# Fitting a helical minibinder to a pentapeptide repeat protein

A phenylalanine at the end of a short helix marks this site on a pentapeptide repeat-containing protein from Paenibacillaceae. Alanines and a leucine share its helix, while the neighbouring strands and loops offer asparagine, threonine and histidine.

Target sequence: MQYSNLQDSDFSYSDLTNSTFKCSNLDRCKFDGANLTGAKILKSNLKGASFKDCILDHVDFSSSELSGVNMDNLTFNGATFNHSGLKGTSFRNAVFRHVTFNTEVKKTIFDGAKMDKATYALLKSFKANLQHVQIIK

The starting design is a minibinder of 93 residues: DAAALAAYLRAEAKRFKGLSPIIFDVLIEMGASRSAQREYRRAKRQARRRIKKSKNPDEVDRIISDFIRFANDMIFRVDDEQEERERRRRRRR

The predicted pose of the binder on its target:
């Protein structure tokens, strides 16, 4: 999908593995329970989107707008957030392994998150607030 | 429009220039070898030159994305190597 207006679409419980959305309006889309493994959601607007109970392994959110999105309690293995809008995005109690964070994260919420040392070091270097974060193996 | 394109390309070049030292600092903190540091600097210089020559925003996006992937993979590799070295040291006690 490229240059698509898909706002308010319901992808709940969909198999979106290895799918591609580029330059798309995904505002308020529902991805609850979807399998987004290896999906590329690039240069897209995801404000108001829901990801409750998603599988997000190896998802690429590069250059996408996720400000204010709730990502609580999710697991991210090998996910990418390069040049992503993460202001006010919540990753409370999320688990991160080998996640690429090369973006502004000063106002991103990580309270209760668990992450490997490499992901922690990246977030610290980009000035994330990591007061209540646990490093895991 | 040409003015908007030129502004975009300048902004991406500036973002790369600011981003690459931050990632390098992480590589140093993780204990990267001098060889890994040289590899990083070489890749950074090559990416910077390609960005400066390009007038194609999709090409610039790809160059930056490829560099970020390369750099983060290097950080993950260095971290894995340190864990293996620590496991070997414990076995020699």
């Amino acid at each position: 999908m490229q240059y698509s207006n898909l706002q308010d679409s319901d992808f709940s419980y969909s198999d979106l593995t290895n799918s591609t959305f580029k330059c798309s309006n995904l505002d308020r889309c529902k991805f609850d329970g979807a399998n987004l493994t290896g999906a590329k959601i690039l240069k897209s607007n995801l404000k108001g989107a829901s990801f409750k109970d998603c599988i997000l392994d190896h998802v690429d959110f590069s250059s996408s707008e996720l400000s204010g999105v709730n990502m609580d309690n999710l697991t991210f293995n090998g996910a990418t957030f390069n040049h992503s809008g993460l202001k006010g995005t919540s990753f409370r109690n999320a688990v991160f392994r080998h996640v690429t964070f090369n973006t502004e994260v000063k106002k991103t919420i990580f309270d209760g998150a668990k992450m490997d040392k490499a992901t922690y070091a990246l977030l610290k270097s980009f000035k994330a607030n990591l007061q209540h974060v646990q490093i895991i193996k | 429009d040409a003015a908007a394109l030129a502004a975009y390309l300048r902004a991406e070049a500036k973002r790369f220039k600011g981003l690459s030292p931050i990632i390098f600092d992480v590589l140093i903190e993780m204990g990267a070898s001098r060889s890994a540091q040289r590899e990083y600097r070489r890749a950074k210089r090559q990416a910077r030159r390609r960005i400066k020559k390009s007038k194609n925003p999709d090409e610039v996006d790809r160059i930056i994305s490829d560099f970020i992937r390369f750099a983060n993979d290097m950080i993950f590799r260095v971290d894995d190597e340190q864990e293996e070295r620590e496991r070997r040291r414990r076995r020699r006690r």

Its helix 1 runs along the target's Ala121, Leu122, Ser125 and Phe126, and its helix 3 crosses the target's Asn82, Thr100, His98 and Ala118. Each candidate carries mutations made in the best design so far. All structures and binding changes described here are computed, not measured.

## 1. I22V

With I22V in place, the binder is predicted to underperform the starting design. In helix 1, valine keeps isoleucine's contacts with the target's Ser125 and Phe126, but the binder's Asp79 leaves the target's Ala118. The shorter side chain may cover the aromatic ring less fully.

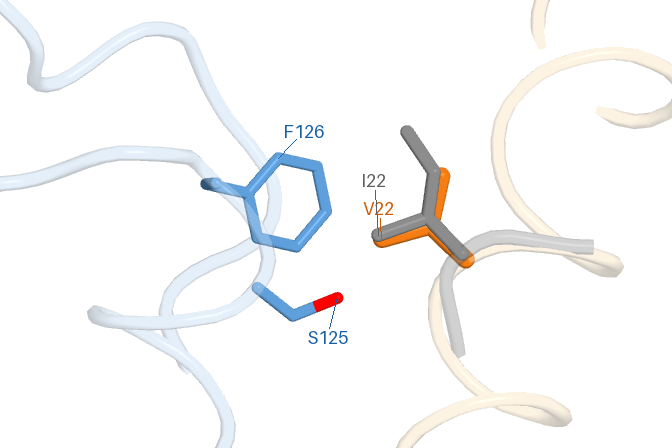
I22V beside the target's Ser125 and Phe126, with the old side chain gray, the new one orange and target residues blue. Here and below, any dashes link polar atoms that lie close in one sampled model; the text counts only contacts that most of the models share.

## 2. I23N + D80H

I23N + D80H is likely to be very detrimental to binding. Ile23 in helix 1 and Asp80 in helix 3 only graze the target's Asn102 and His98, respectively. The candidate has no reliable modelled pose, and neither mutation can be singled out.

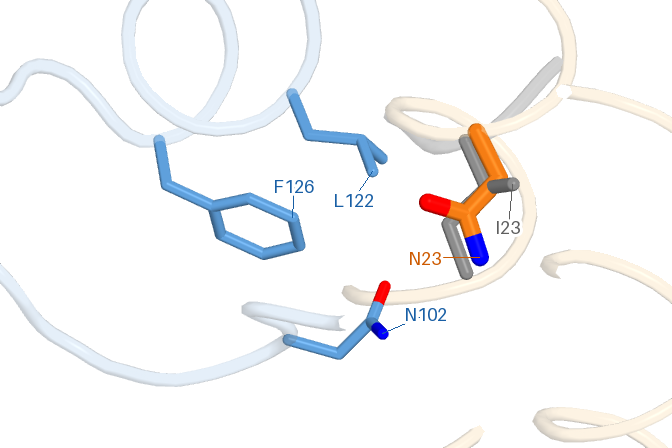
I23N laid onto the earlier pose, near the target's Asn102, Leu122 and Phe126.

## 3. R15I

The predicted interaction between the target and the R15I variant suffers badly. Arg15 in helix 1 rests against the target's His83, and with isoleucine no dependable arrangement emerges. A long, polar side chain may be needed to reach this loop.

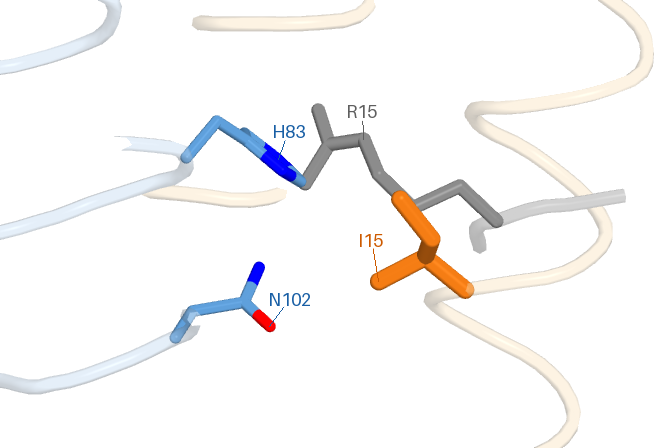
R15I near the target's His83 and Asn102.

## 4. L19N + I23M

Compared with the starting design, L19N + I23M is predicted to bind better. Asn19 preserves leucine's packing against the target's Asn102 and Phe126 and adds a hydrogen bond to Asn102, plausibly suiting a spot where polar and aromatic surfaces meet. Met23 only brushes the target, while the binder's Phe76 gains contact with the target's Val99. Both mutations are carried forward, their separate contributions unknown.

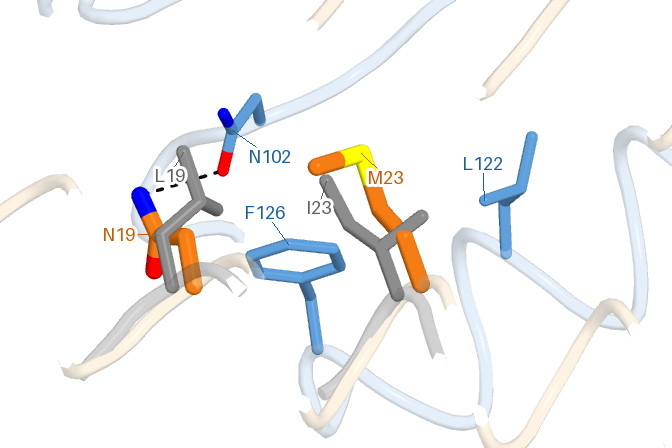
L19N + I23M among the target's Asn102, Leu122 and Phe126.

## 5. E29N

With E29N in place, the binder is expected to fall far below the best design so far. Glu29 in helix 1 scarcely meets the target's Ala121, yet the candidate cannot be placed with confidence. So light a contact does not explain the loss.

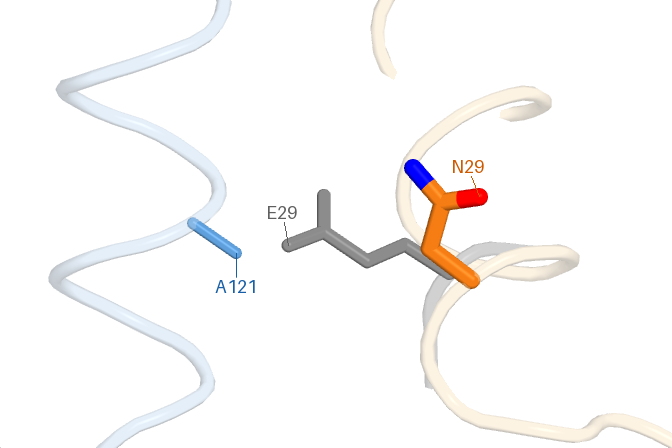
E29N near the target's Ala121.

## 6. D25N + F76R

D25N + F76R is likely to harm binding severely. Position 25 makes no lasting contact before or after. In helix 3, Phe76 lies among the target's His98, Val99, Ala118 and Leu122; arginine forms hydrogen bonds to Thr119 and the Val99 backbone but gives up Leu122. The binder's Asp80 also loses a hydrogen bond to the target's His98. A long, charged side chain may fit this partly nonpolar recess poorly.

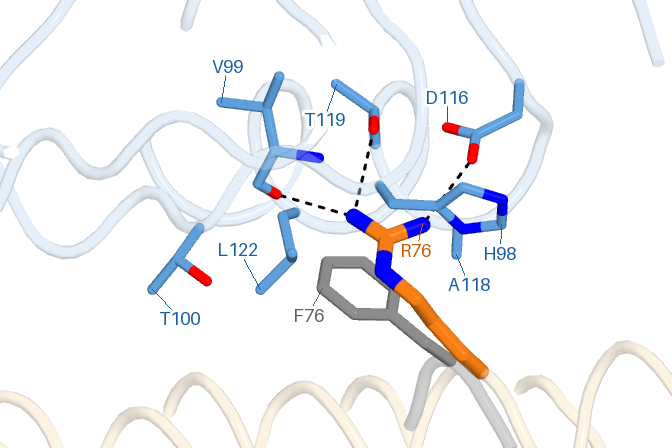
F76R among the target's His98, Val99, Ala118, Thr119 and Leu122.

## 7. M23T + N72D

The modelled interaction with the M23T + N72D variant deteriorates sharply, and no credible pose remains. Met23 lies at the fringe of the target's Leu122, and Asn72 in helix 3 sits against the target's Thr100. An unpaired negative charge there could be costly, although either mutation may be responsible.

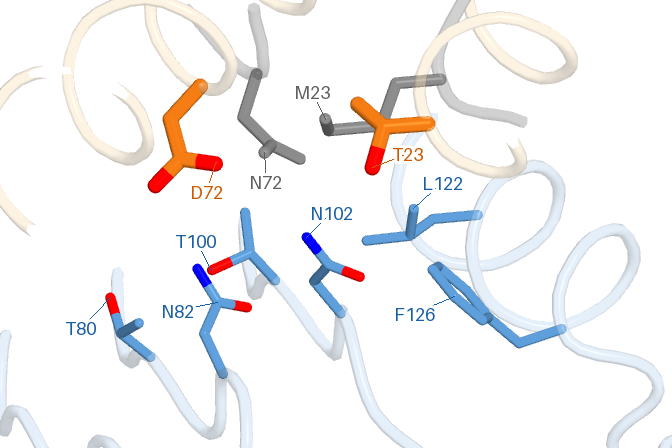
M23T + N72D near the target's Thr100, Asn102, Leu122 and Phe126.

## 8. N19Q + D80L

Against the best design so far, N19Q + D80L is predicted to be much worse. Glutamine, one carbon longer than asparagine, still bonds to the target's Asn102 but loses Phe126. Leucine cannot replace the hydrogen bond from Asp80 to the target's His98. Both losses may contribute.

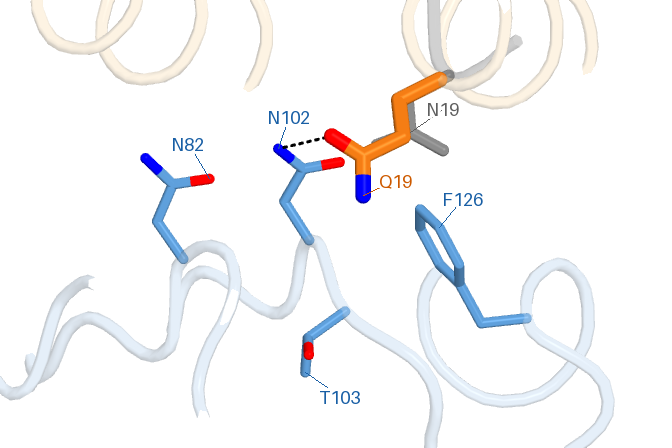
N19Q near the target's Asn102 and Phe126.

## 9. N72L + E83Y

With N72L + E83Y in place, predicted binding drops steeply and the pose becomes uncertain. Leucine removes the amide facing the target's Thr100, while tyrosine replaces a helix 3 glutamate that just reaches the target's Lys137. Both erode polar character, but their effects cannot be separated.

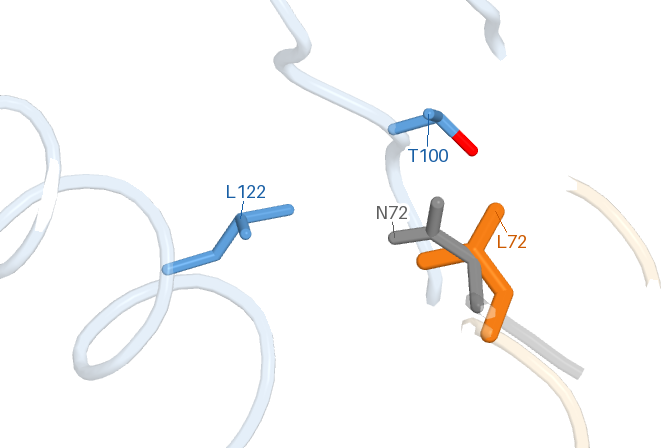
N72L near the target's Thr100 and Leu122.

## 10. I22P + E83V

I22P + E83V is likely to be a major setback for binding. Pro22 still touches the target's Ser125 and Phe126, and Val83 makes no stable contact. However, the binder's Asn19 loses both its bond to the target's Asn102 and its contact with Phe126. Proline lacks a backbone NH and may distort helix 1.

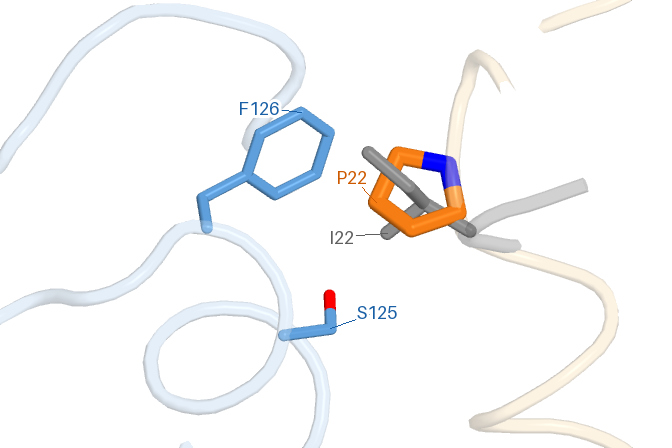
I22P beside the target's Ser125 and Phe126.

## 11. R15N + F76Y

The interaction with the R15N + F76Y variant is predicted to weaken greatly, leaving no trustworthy pose. Asparagine shortens the reach toward the target's His83, and tyrosine adds a hydroxyl to the ring beside the target's Val99. Since R15I does comparable harm alone, losing arginine could suffice.

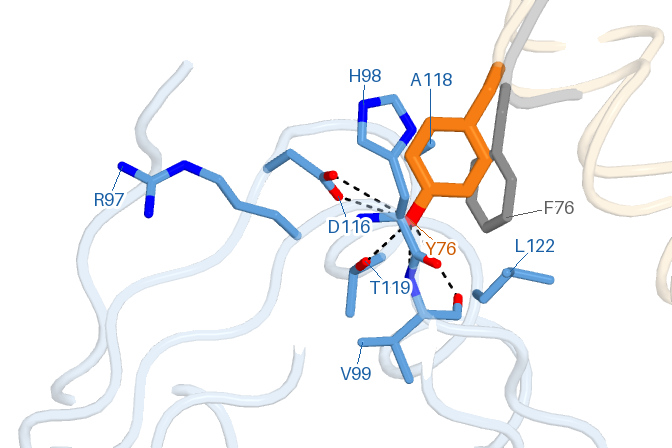
F76Y among the target's His98, Val99, Ala118 and Leu122.

## 12. I68V + F76H

Set against the best design so far, I68V + F76H is predicted to be better. In helix 3, Val68 retains isoleucine's contacts with the target's Asn82 and Asn102. His76 keeps the target's His98 and Ala118, trades Leu122 for Thr119, and hydrogen-bonds to the Val99 backbone.

Elsewhere, the binder's Arg15 bonds to the target's His83, its Asn72 bonds to the target's Phe101 backbone, and its Met23 reaches the target's Phe126. Arg76 also bonds to Val99, so the smaller size of the new residues may be what matters, letting the helices settle closer. The pair is retained, with the credit unresolved.

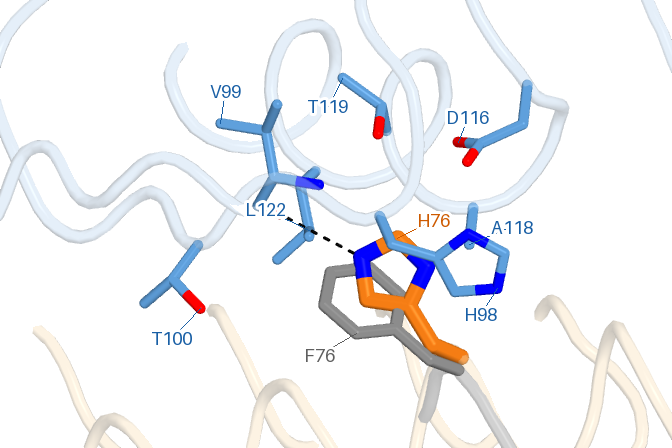
F76H among the target's His98, Val99, Ala118 and Thr119.

## 13. V26L

With V26L in place, the binder is predicted to trail the best design so far by a wide margin. Leucine, like valine, meets the target's Ala121 and Leu122. Yet the binder's Met23 loses the target's Phe126, and its Met30 loses the target's Lys117 and Ala118. The extra bulk probably props helix 1 away from the surface.

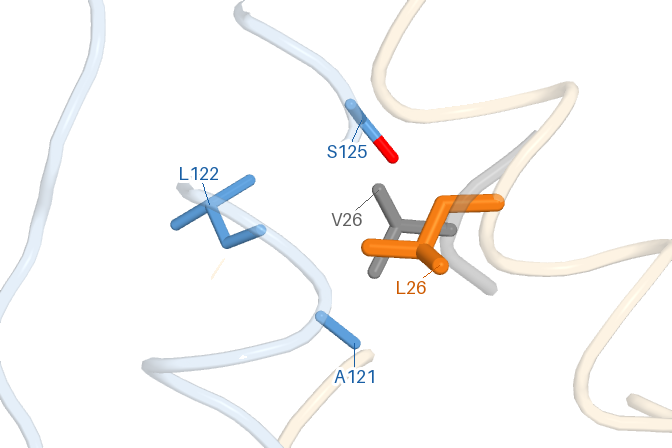
V26L facing the target's Ala121, Leu122 and Ser125.

## 14. N19S

N19S is likely to be neutral for binding. Serine packs less against the target's Asn102 but preserves the hydrogen bond to it and the contact with Phe126. A short polar side chain appears sufficient. Asn19 stays.

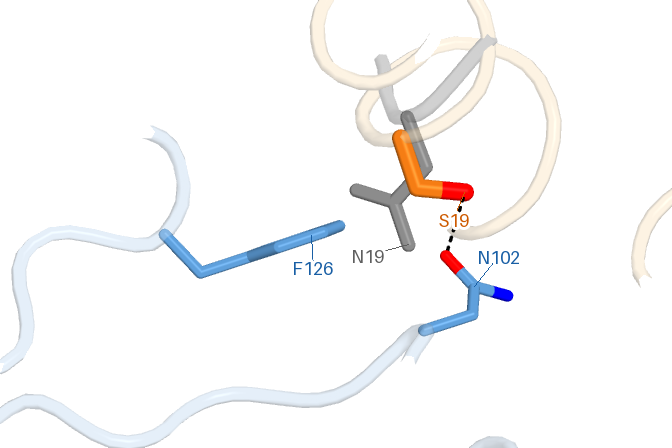
N19S beside the target's Asn102 and Phe126.

## 15. I22L + E29P

The computed interaction with the I22L + E29P variant suffers heavily, with no convincing placement. Leucine reshapes the side chain covering the target's Phe126, and proline enters helix 1 near the target's Ala121 and Ser125. Helix disruption is plausible, but leucine may share the blame.

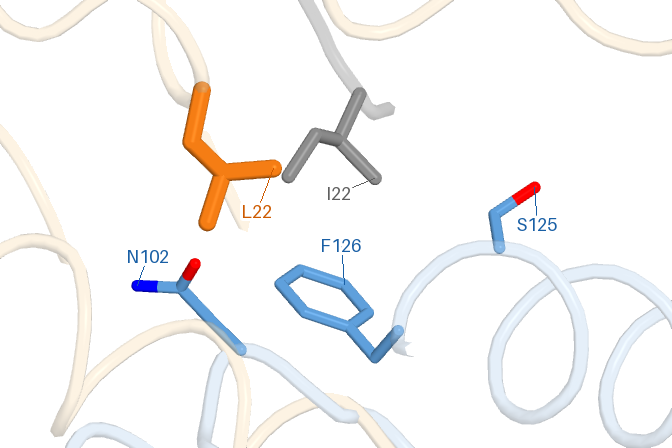
I22L laid onto the earlier pose, near the target's Ser125 and Phe126.

## 16. V68L

Relative to the best design so far, V68L is predicted to be far worse. Leucine still contacts the target's Asn82 and Asn102. The binder's Asn72, however, exchanges its bond to the target's Phe101 backbone for one to Thr100 and leaves Leu122. Since isoleucine also serves at position 68, branching close to the backbone may matter.

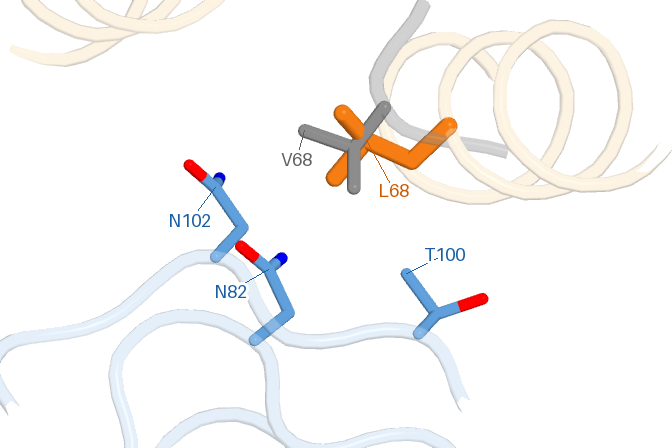
V68L near the target's Asn82, Thr100 and Asn102.

## 17. V26A

With V26A in place, the binder is predicted to outperform the best design so far. Alanine keeps the target's Ala121 and Leu122, and its backbone gains a hydrogen bond to Ser125. The binder's Glu29 now forms a salt bridge with the target's Lys124, and its Met30 reaches the target's Ala121. The trend from leucine through valine to alanine suggests that less bulk permits a closer approach. V26A is carried forward.

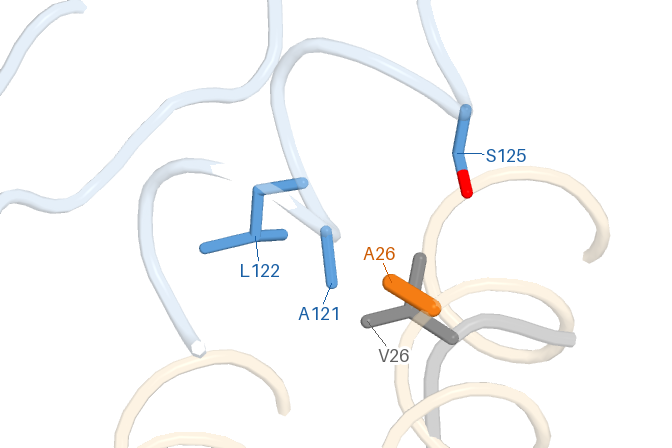
V26A facing the target's Ala121, Leu122 and Ser125.

## 18. M30F

M30F is likely to be strongly detrimental to binding. In helix 1, phenylalanine touches the same target residues as methionine: Lys117, Ala118 and Ala121. Yet the binder's Asn72 and His76 lose their bonds to the target's backbone, despite new polar contacts elsewhere. The rigid ring may shift the whole binder.

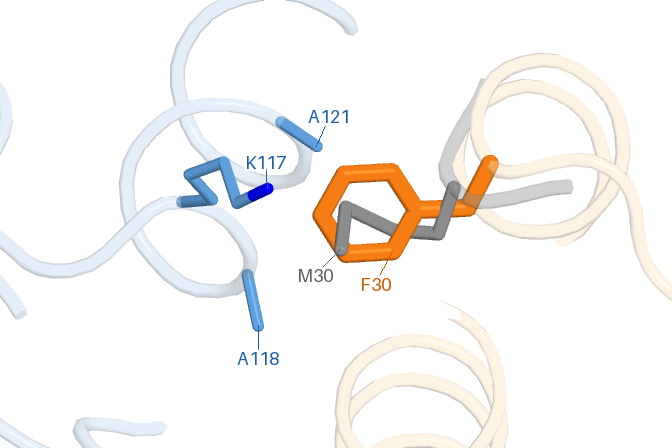
M30F against the target's Lys117, Ala118 and Ala121.

## 19. I22L + V68Q

The predicted interaction with the I22L + V68Q variant declines markedly. Leu22 keeps the target's Phe126 and swaps packing against Ser125 for a backbone hydrogen bond, while Gln68 adds a bond to the target's Asn82. Meanwhile, the binder's Ala26 and Asn72 lose their bonds to the target's Ser125 and Phe101. The rearrangement at Asn72 echoes V68L, suggesting a poor fit at position 68, although I22L may contribute.

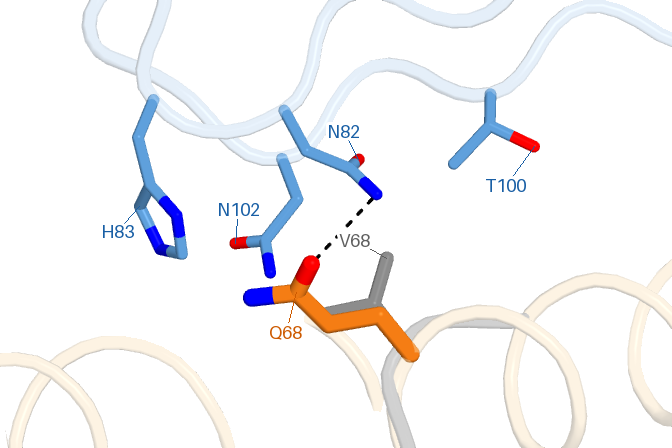
V68Q near the target's Asn82, His83, Thr100 and Asn102.

## What the target asks of a binder

The best design overall is candidate 17, carrying L19N + I23M + V26A + I68V + F76H. It has a confidently modelled interface and is predicted to bind far better than the starting design.

Final sequence: DAAALAAYLRAEAKRFKGNSPIMFDALIEMGASRSAQREYRRAKRQARRRIKKSKNPDEVDRIISDFVRFANDMIHRVDDEQEERERRRRRRR

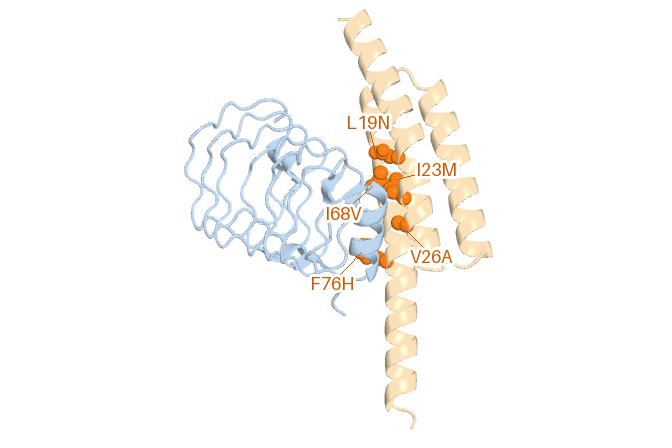
The final complex, with the target pale blue, the binder pale orange and the mutated side chains as orange spheres.

Along helix 1, the predictions favor a close fit. The binder's Ile22 and Met23 cover the target's Phe126, a small Ala26 faces the target's Ala121 and Leu122, and a flexible Met30 lies over the target's Lys117 and Ala118. Polar residues complete this face: arginine at 15 for the target's His83, asparagine or serine at 19 for its Asn102, and glutamate at 29 for its Lys124.

Along helix 3, they favor compact Val68 against the target's Asn82, Asn72 and His76 bonded to the target's backbone at Phe101 and Val99, and Asp80 paired with the target's His98. These preferences are less certain, because most come from paired mutations.

The predictions argue against added bulk at 26 and 30, longer-reaching side chains at 68, replacement of Arg15, Ile22 or Glu29, and probably proline within helix 1. A mutation can keep all its local contacts and still fare poorly when it displaces those of its neighbours.